Designing a minibinder against a clostridial GntR regulator

A lone cysteine sits on a strand of the target, a GntR family transcriptional regulator from Clostridia. The binding site around it takes in a short turn and neighbouring helices bearing both hydrophobic and charged side chains.

The target sequence is: MLVIDKFSRKPIYEQIIEGIEREILTGILAEREQLPSIRELSVKLGINPNTIAKAFLELDRAGVIISSQGRGCFVAADAIERIQERFIPKIAEIRTLAAELASAGIDEKTVQAAVHAAYEENFRKDENL

The starting minibinder, 63 residues long, is: DDYDDEEEIRFMIRILIAEAPNGSEETEEEQLAWLLYLLYQLADGDEEIFELALRILIEELSQ

A model of the two together, with the target as the first chain:
């Protein structure tokens, strides 16, 4: 379910993008599935249709959704891959941080435990959705 | 205004055209009214932007 915080400093259209991407990554929205319509989202969330259209535009530009003339918008067949590609550079950042920790003498098992804990915390967040 | 602004409006209009029939039992006339209303809001009182959006809408619907 999309949750929008109208009092957040994060623009509403960015929150819509992130919510849709999360639903795709978690399987709530399947690849090739039709998105909820702009009309439905506008009513459900109480948000101007043009704001939702802006979010759809950005998702389309990123290749995460596809607009089909006269049929609405659909999750791209490779949407999960497209979303995950945005995060791949973070592996290089993790390598850099790990090298710094290693040069400071921090044991590898300590670093591994931190990574494991982060994944466990994220898994719990998904279950509470 | 410039090339990037017109292209941005065009992509927005393509999304709106794709979505006009979606989730609705509206007639084609009602779908067009929805589109025009949203373009009017997008322009926010700027006649030049509204005219540009209308020209782009006509172009996109003519395909």
């Amino acid at each position: 379910m999309l949750v929008i915080d109208k009092f957040s400093r994060k623009p509403i259209y960015e929150q819509i993008i992130e919510g849709i991407e999360r639903e795709i990554l978690t399987g709530i929205l399947a690849e090739r599935e039709q998105l909820p319509s702009i009309r439905e989202l506008s009513v459900k969330l109480g948000i101007n249709p043009n704001t939702i259209a802006k979010a759809f535009l950005e998702l389309d530009r990123a290749g995460v959704i596809i607009s089909s003339q006269g049929r609405g918008c659909f999750v791209a067949a490779d949407a999960i891959e497209r979303i995950q590609e945005r995060f791949i550079p973070k592996i290089a950042e993790i390598r850099t941080l790990a090298a710094e920790l290693a040069s400071a003498g921090i044991d590898e098992k300590t670093v591994q435990a931190a990574v494991h804990a982060a994944y466990e915390e994220n898994f719990r967040k998904d279950e509470n959705l | 205004d410039d090339y990037d602004d017109e292209e941005e409006i065009r992509f927005m209009i393509r999304i709106l055209i794709a979505e006009a029939p979606n989730g609705s039992e509206e007639t084609e006339e009602e779908q067009l009214a929805w589109l025009l209303y949203l373009l009017y809001q997008l322009a926010d009182g700027d006649e030049e932007i509204f005219e540009l959006a209308l020209r782009i809408l006509i172009e996109e619907l003519s395909q």

All structures and binding effects described here are computed predictions, not experimental measurements. Each candidate is made from, and compared with, the best design so far, called the parent sequence. Target residues are always marked as such, and all others belong to the binder.

At the start, the binder's first helix lays F11, M12 and I15 against the helix carrying target A53 and L57, while E19 reaches target I38 and C73. The following loop passes target R39, and the second helix meets target P49 and N50.

What does A20R+N22D do?

Result: Predicted binding is weaker. In the parent sequence, the backbone of A20, at the end of the first helix, hydrogen-bonds to target R39, and loop residue N22 hydrogen-bonds to target Q34. A long arginine may crowd this corner, and aspartate lacks asparagine's hydrogen-bond donor, but the candidate has no reliable bound structure to confirm either idea.

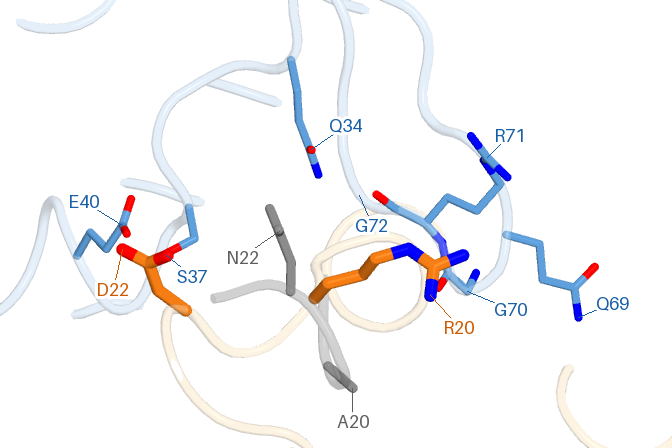
A20R+N22D is overlaid on the parent's pose near target Q34, S37 and G72, with old side chains gray, new ones orange and target residues blue. These views use one predicted model apiece and draw its polar contacts as dashes; the text counts only contacts that most of the models share.

How does E8D+E19Q fare?

Result: It scores below the parent sequence, and its placement on the target is uncertain. E8, on the first helix, only grazes target L57 and R61, whereas E19 hydrogen-bonds to the backbone of target I38 and C73. A neutral amide may hold backbone NH groups less well than a carboxylate, though the shorter D8 could also contribute.

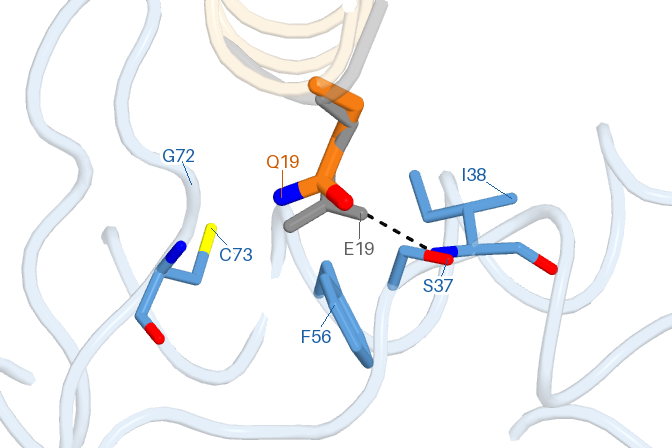
E19Q is shown with target I38, F56 and C73.

What happens with N22H+L38T?

Result: The candidate underperforms badly in silico, with no dependable pose. Histidine puts a ring where N22 fits against target S37 and G72. On the second helix, threonine shortens the side chain that covers target P49 and N50. Either change could spoil the fit.

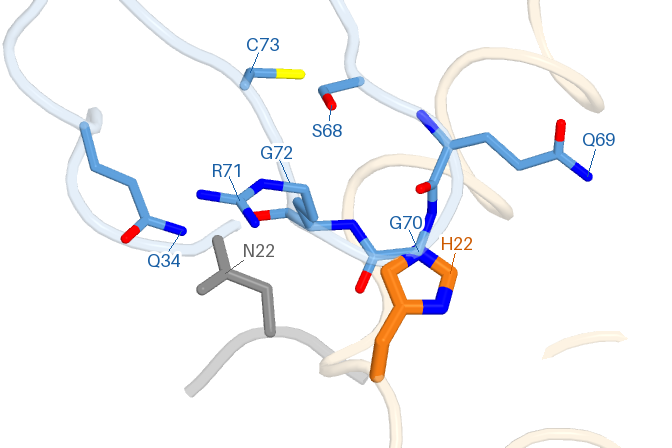
N22H is overlaid on the parent's pose beside target Q34, R71 and G72.

What is the effect of F11R+E26F?

Result: The pair is predicted to weaken binding. F11 rests on target L57 in the parent sequence, and loop residue E26 forms a salt bridge with target R39, which phenylalanine cannot make. That loss is a plausible cause, but without a trustworthy structure the part played by R11 is unknown.

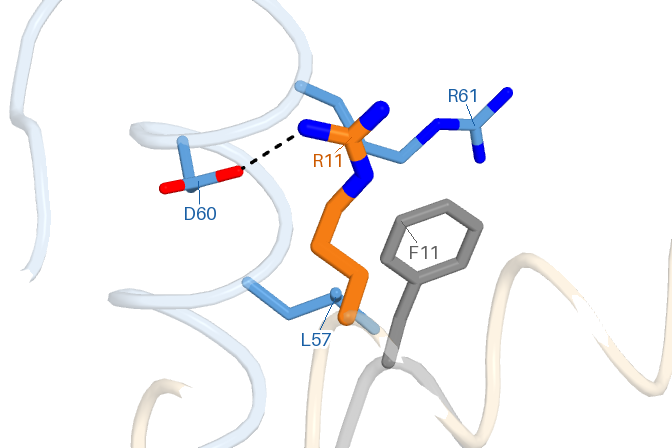
F11R is shown with target L57, D60 and R61.

How does F11H+L42Q compare?

Result: It outperforms the starting design in silico and becomes the parent sequence. H11 keeps the contact with target L57, extends to target D60 and R61, and hydrogen-bonds to that aspartate. On the second helix, L42 only brushes target N50, while Q42 lies against it and forms a hydrogen bond, as Q41 now does too. The packing of M12 and I15 also rearranges. Both mutations seem to give polar target groups suitable partners, so neither can take sole credit.

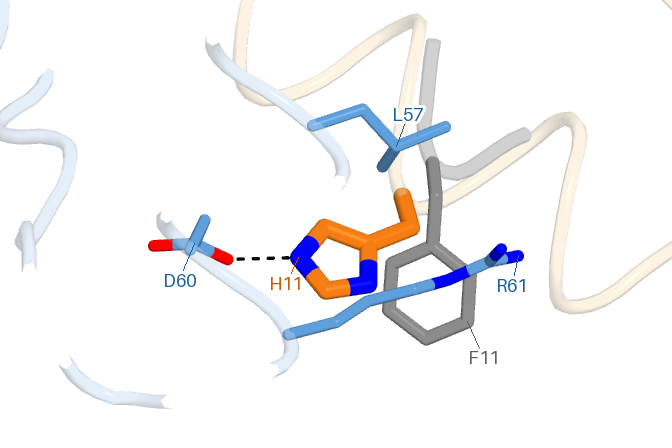
F11H appears beside target L57, D60 and R61.

What follows from A18N+E19F?

Result: Predicted binding is much weaker, and no convincing complex emerges. A18 sits against target G72, their backbones hydrogen-bonded, which probably leaves little room for asparagine. Phenylalanine, meanwhile, cannot reproduce the side-chain hydrogen bonds from E19 to target I38 and C73.

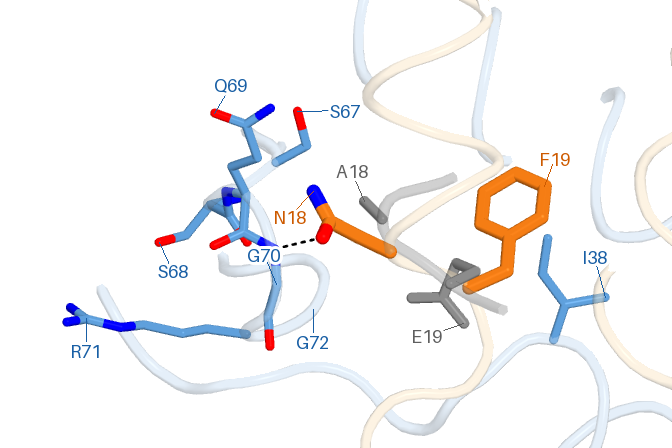
A18N+E19F is shown with target I38 and the stretch from target S67 to G72.

What does M12Y+N22K do?

Result: The candidate scores below the parent sequence. Y12 retains methionine's contacts with target A53 and L57 and adds a hydrogen bond to target N50, but Q42 loses its own bond to that residue. K22 merely leans on target R39, giving up asparagine's hydrogen bonds to target Q34 and R39 and its fit against target S37 and G72. A long, positive side chain beside an arginine looks like a poor exchange, although the tyrosine may share the blame.

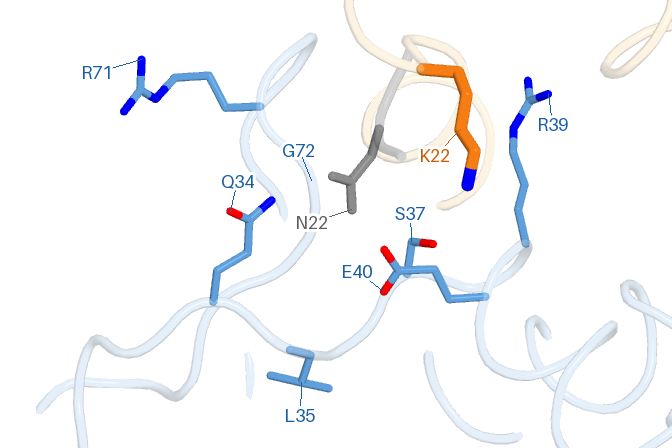
N22K is drawn among target Q34, S37, R39 and G72.

How does N22M+S24E fare?

Result: These loop mutations are predicted to be strongly deleterious. Methionine has no amide to offer target Q34, and glutamate replaces a small serine lying against target R39. An acid near that arginine might seem attractive, but the candidate cannot be placed reliably, so there is no evidence that the charges pair.

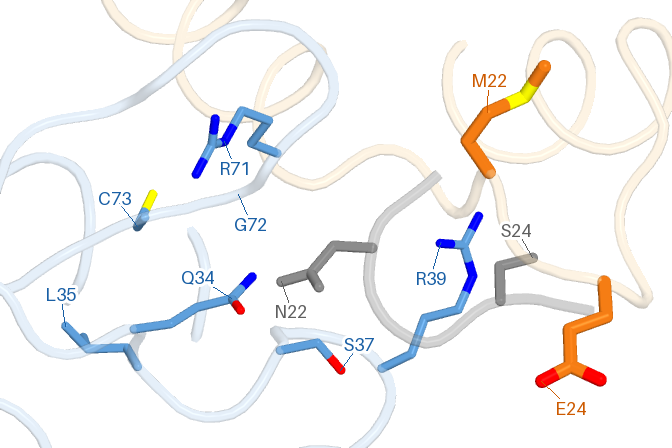
N22M+S24E is overlaid on the parent's pose near target Q34, S37 and R39.

What happens with R14L+L38H?

Result: It scores far below the parent sequence, and its binding mode is unresolved. R14, on the first helix, has only a glancing contact with target S67. L38 covers target P49 and N50, where a flat, polar histidine may fit less well than leucine. Threonine at this position also belongs to a much poorer candidate, but neither substitution is tested alone.

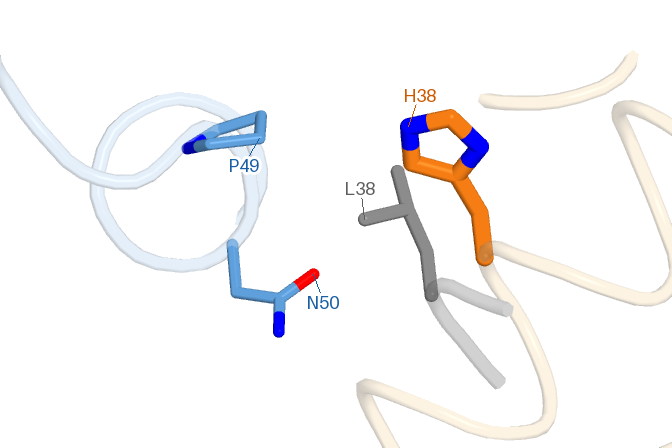
L38H is shown with target P49 and N50.

What is the effect of E19N+A20W?

Result: The pair is predicted to weaken binding greatly. Asparagine is shorter than glutamate and uncharged, so it may fail to span the backbone groups of target I38 and C73. Tryptophan adds bulk where the binder's backbone approaches target R39. With no credible pose, both explanations rest on the parent's structure.

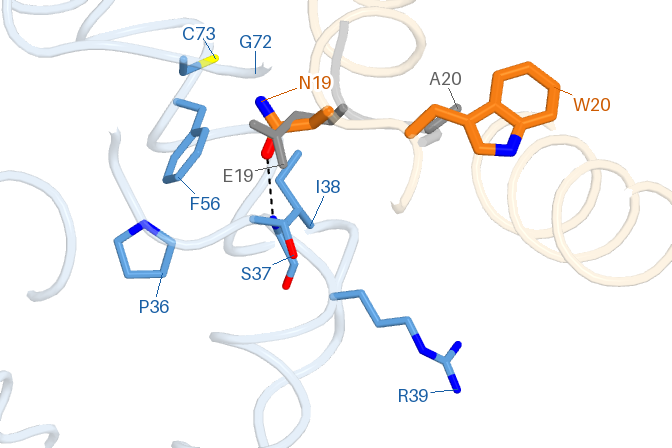
E19N+A20W appears with target I38, R39, F56 and C73.

How does D4E+H11R compare?

Result: Predicted binding is stronger, and both mutations are carried forward. R11 still lies against target L57, D60 and R61, but histidine's hydrogen bond to target D60 becomes a salt bridge. Position 4, early in the first helix, has no lasting target contact with either side chain, so the new charge pair is the likelier explanation. This also suggests that E26F is the costly part of F11R+E26F, although the parent sequences differ.

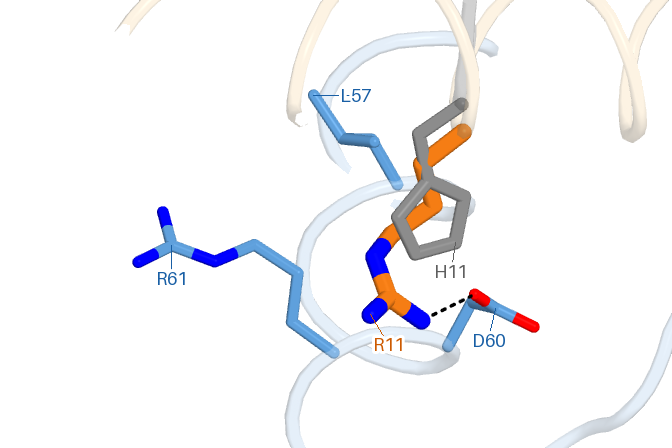
H11R is shown beside target L57, D60 and R61.

What follows from E19D+E26V?

Result: The candidate underperforms by a wide margin in silico. D19 keeps the charge and the hydrogen bond to the backbone of target I38, but no longer reaches target C73. V26 hardly meets target R39, so that salt bridge disappears. The hydrogen bonds from A20 to target R39 and from N22 to target Q34 also go, suggesting that the whole loop loosens.

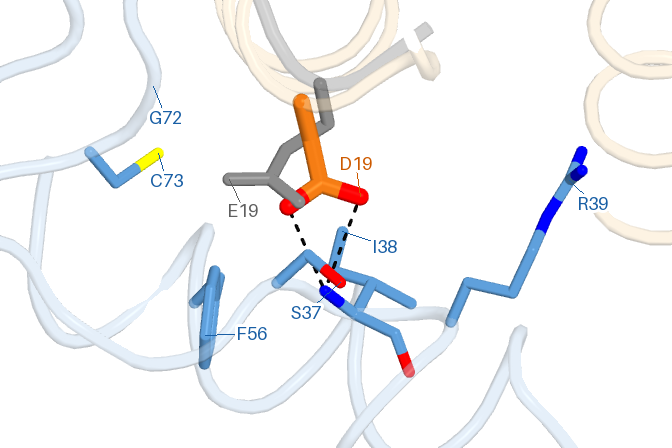
E19D is drawn with target S37, I38, R39 and C73.

What does E8Q+E19Y do?

Result: It is predicted to be highly deleterious. In the current parent sequence, E8 touches target L57 and forms a salt bridge with target R61, though it lies near the like-charged target E58. Q8 makes no persistent contact. Y19 touches a broad patch including target F56, I65 and I66, and hydrogen-bonds to target D60 and the backbone of target S67. However, the binder shifts, the hydrogen bond to target C73 is gone, and R11 loses its salt bridge with target D60. The tyrosine's new contacts apparently do not repay these losses.

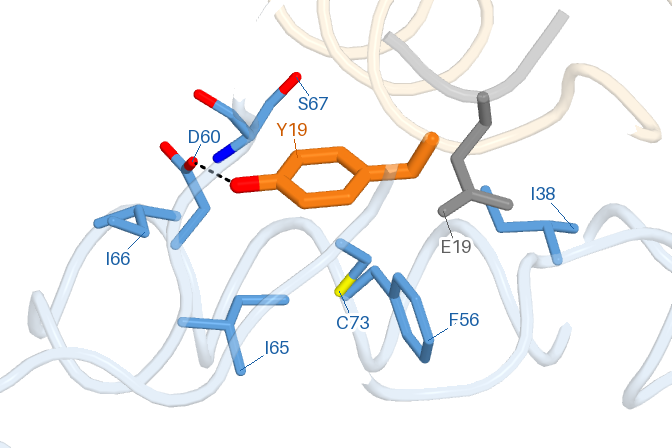
E19Y is shown among target I38, F56, D60, S67 and C73.

How does R11M+G23S fare?

Result: Predicted binding weakens. M11 preserves contact with target L57 and R61 but cannot pair with target D60. In the loop, G23 skims target S37 and R39, while S23 has no stable contact, and neighbouring N22 loses its hydrogen bonds to target Q34 and R39. Both the missing charge and the loss of glycine's flexibility may matter.

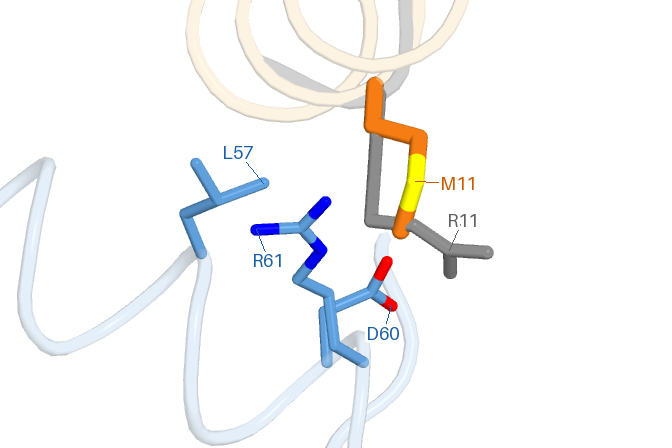
R11M appears with target L57, D60 and R61.

What happens with D2N+P21A?

Result: The pair is predicted to be beneficial, and the candidate becomes the parent sequence. Position 2 has no settled target contact before or after. In the loop, P21 rests on target G70, which A21 only grazes, while L38 gains contact with target N50. These small changes do not clearly explain the improvement.

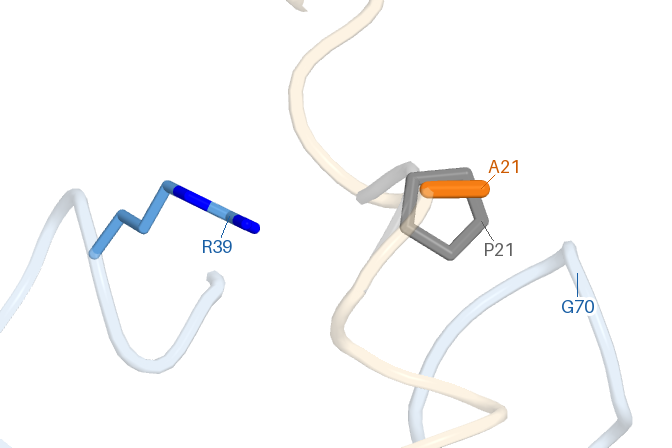
P21A is shown near target R39 and G70.

What is the effect of I13V+E19N?

Result: The candidate scores far below the parent sequence. Neither isoleucine nor valine at position 13, on the first helix, makes a consistent target contact. N19 hydrogen-bonds to the backbone of target I38 but, like aspartate, misses target C73, and the backbones of A20 and N22 let go of target R39. The shorter side chain at 19 is the probable cause, though V13 could affect the binder's own packing.

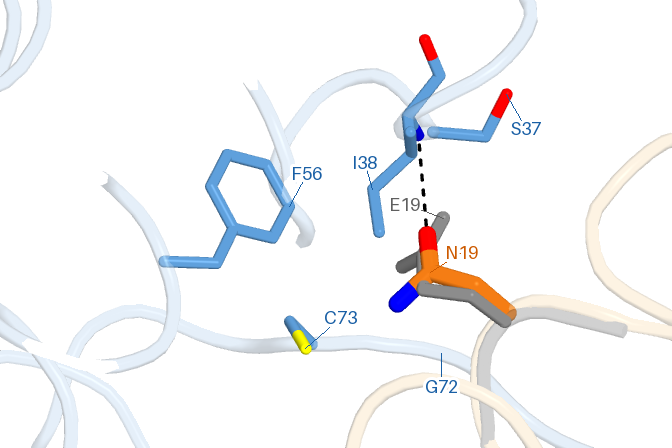
E19N is drawn with target I38, F56 and C73.

Which design comes out best overall?

The design carrying D2N+D4E+F11R+P21A+L42Q scores far above the starting one, and its interface is predicted with confidence.

Its sequence is: DNYEDEEEIRRMIRILIAEAANGSEETEEEQLAWLLYLLYQQADGDEEIFELALRILIEELSQ

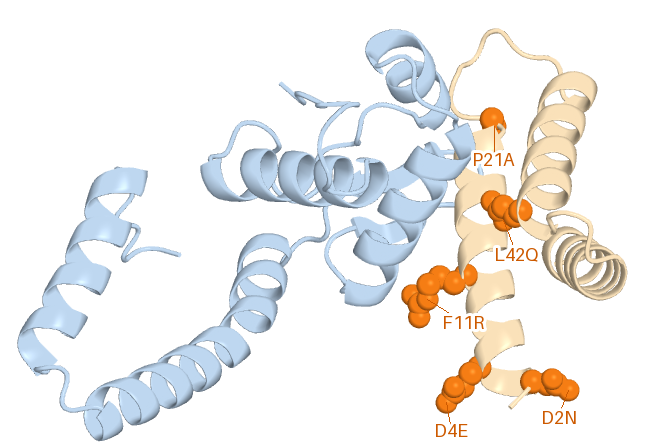
The whole final complex is shown with the target pale blue, the binder pale orange and side chains that differ from the start as orange spheres.

What does this target want from a binder?

Because the mutations come in pairs, preferences at single positions are inferences. The predictions most consistently favor glutamate at 19, with the length and charge to engage the backbone of target I38 and C73. Every candidate with a shorter, neutral or aromatic residue there scores lower. Around it they favor small residues at 18 and 20, asparagine at 22 for target Q34, glycine at 23 and glutamate at 26 for target R39. Alanine serves well at 21.

Along the first helix, the predictions favor complementary charges, with arginine at 11 for target D60 and glutamate at 8 for target R61, beside hydrophobic M12 and I15 on target L57. On the second helix they favor leucine at 38 over target P49 and glutamines at 41 and 42 for target N50. They argue against adding bulk where the two backbones meet, replacing salt-bridging residues with hydrophobic ones, and gaining new contacts at the expense of the hydrogen bonds around E19 and N22.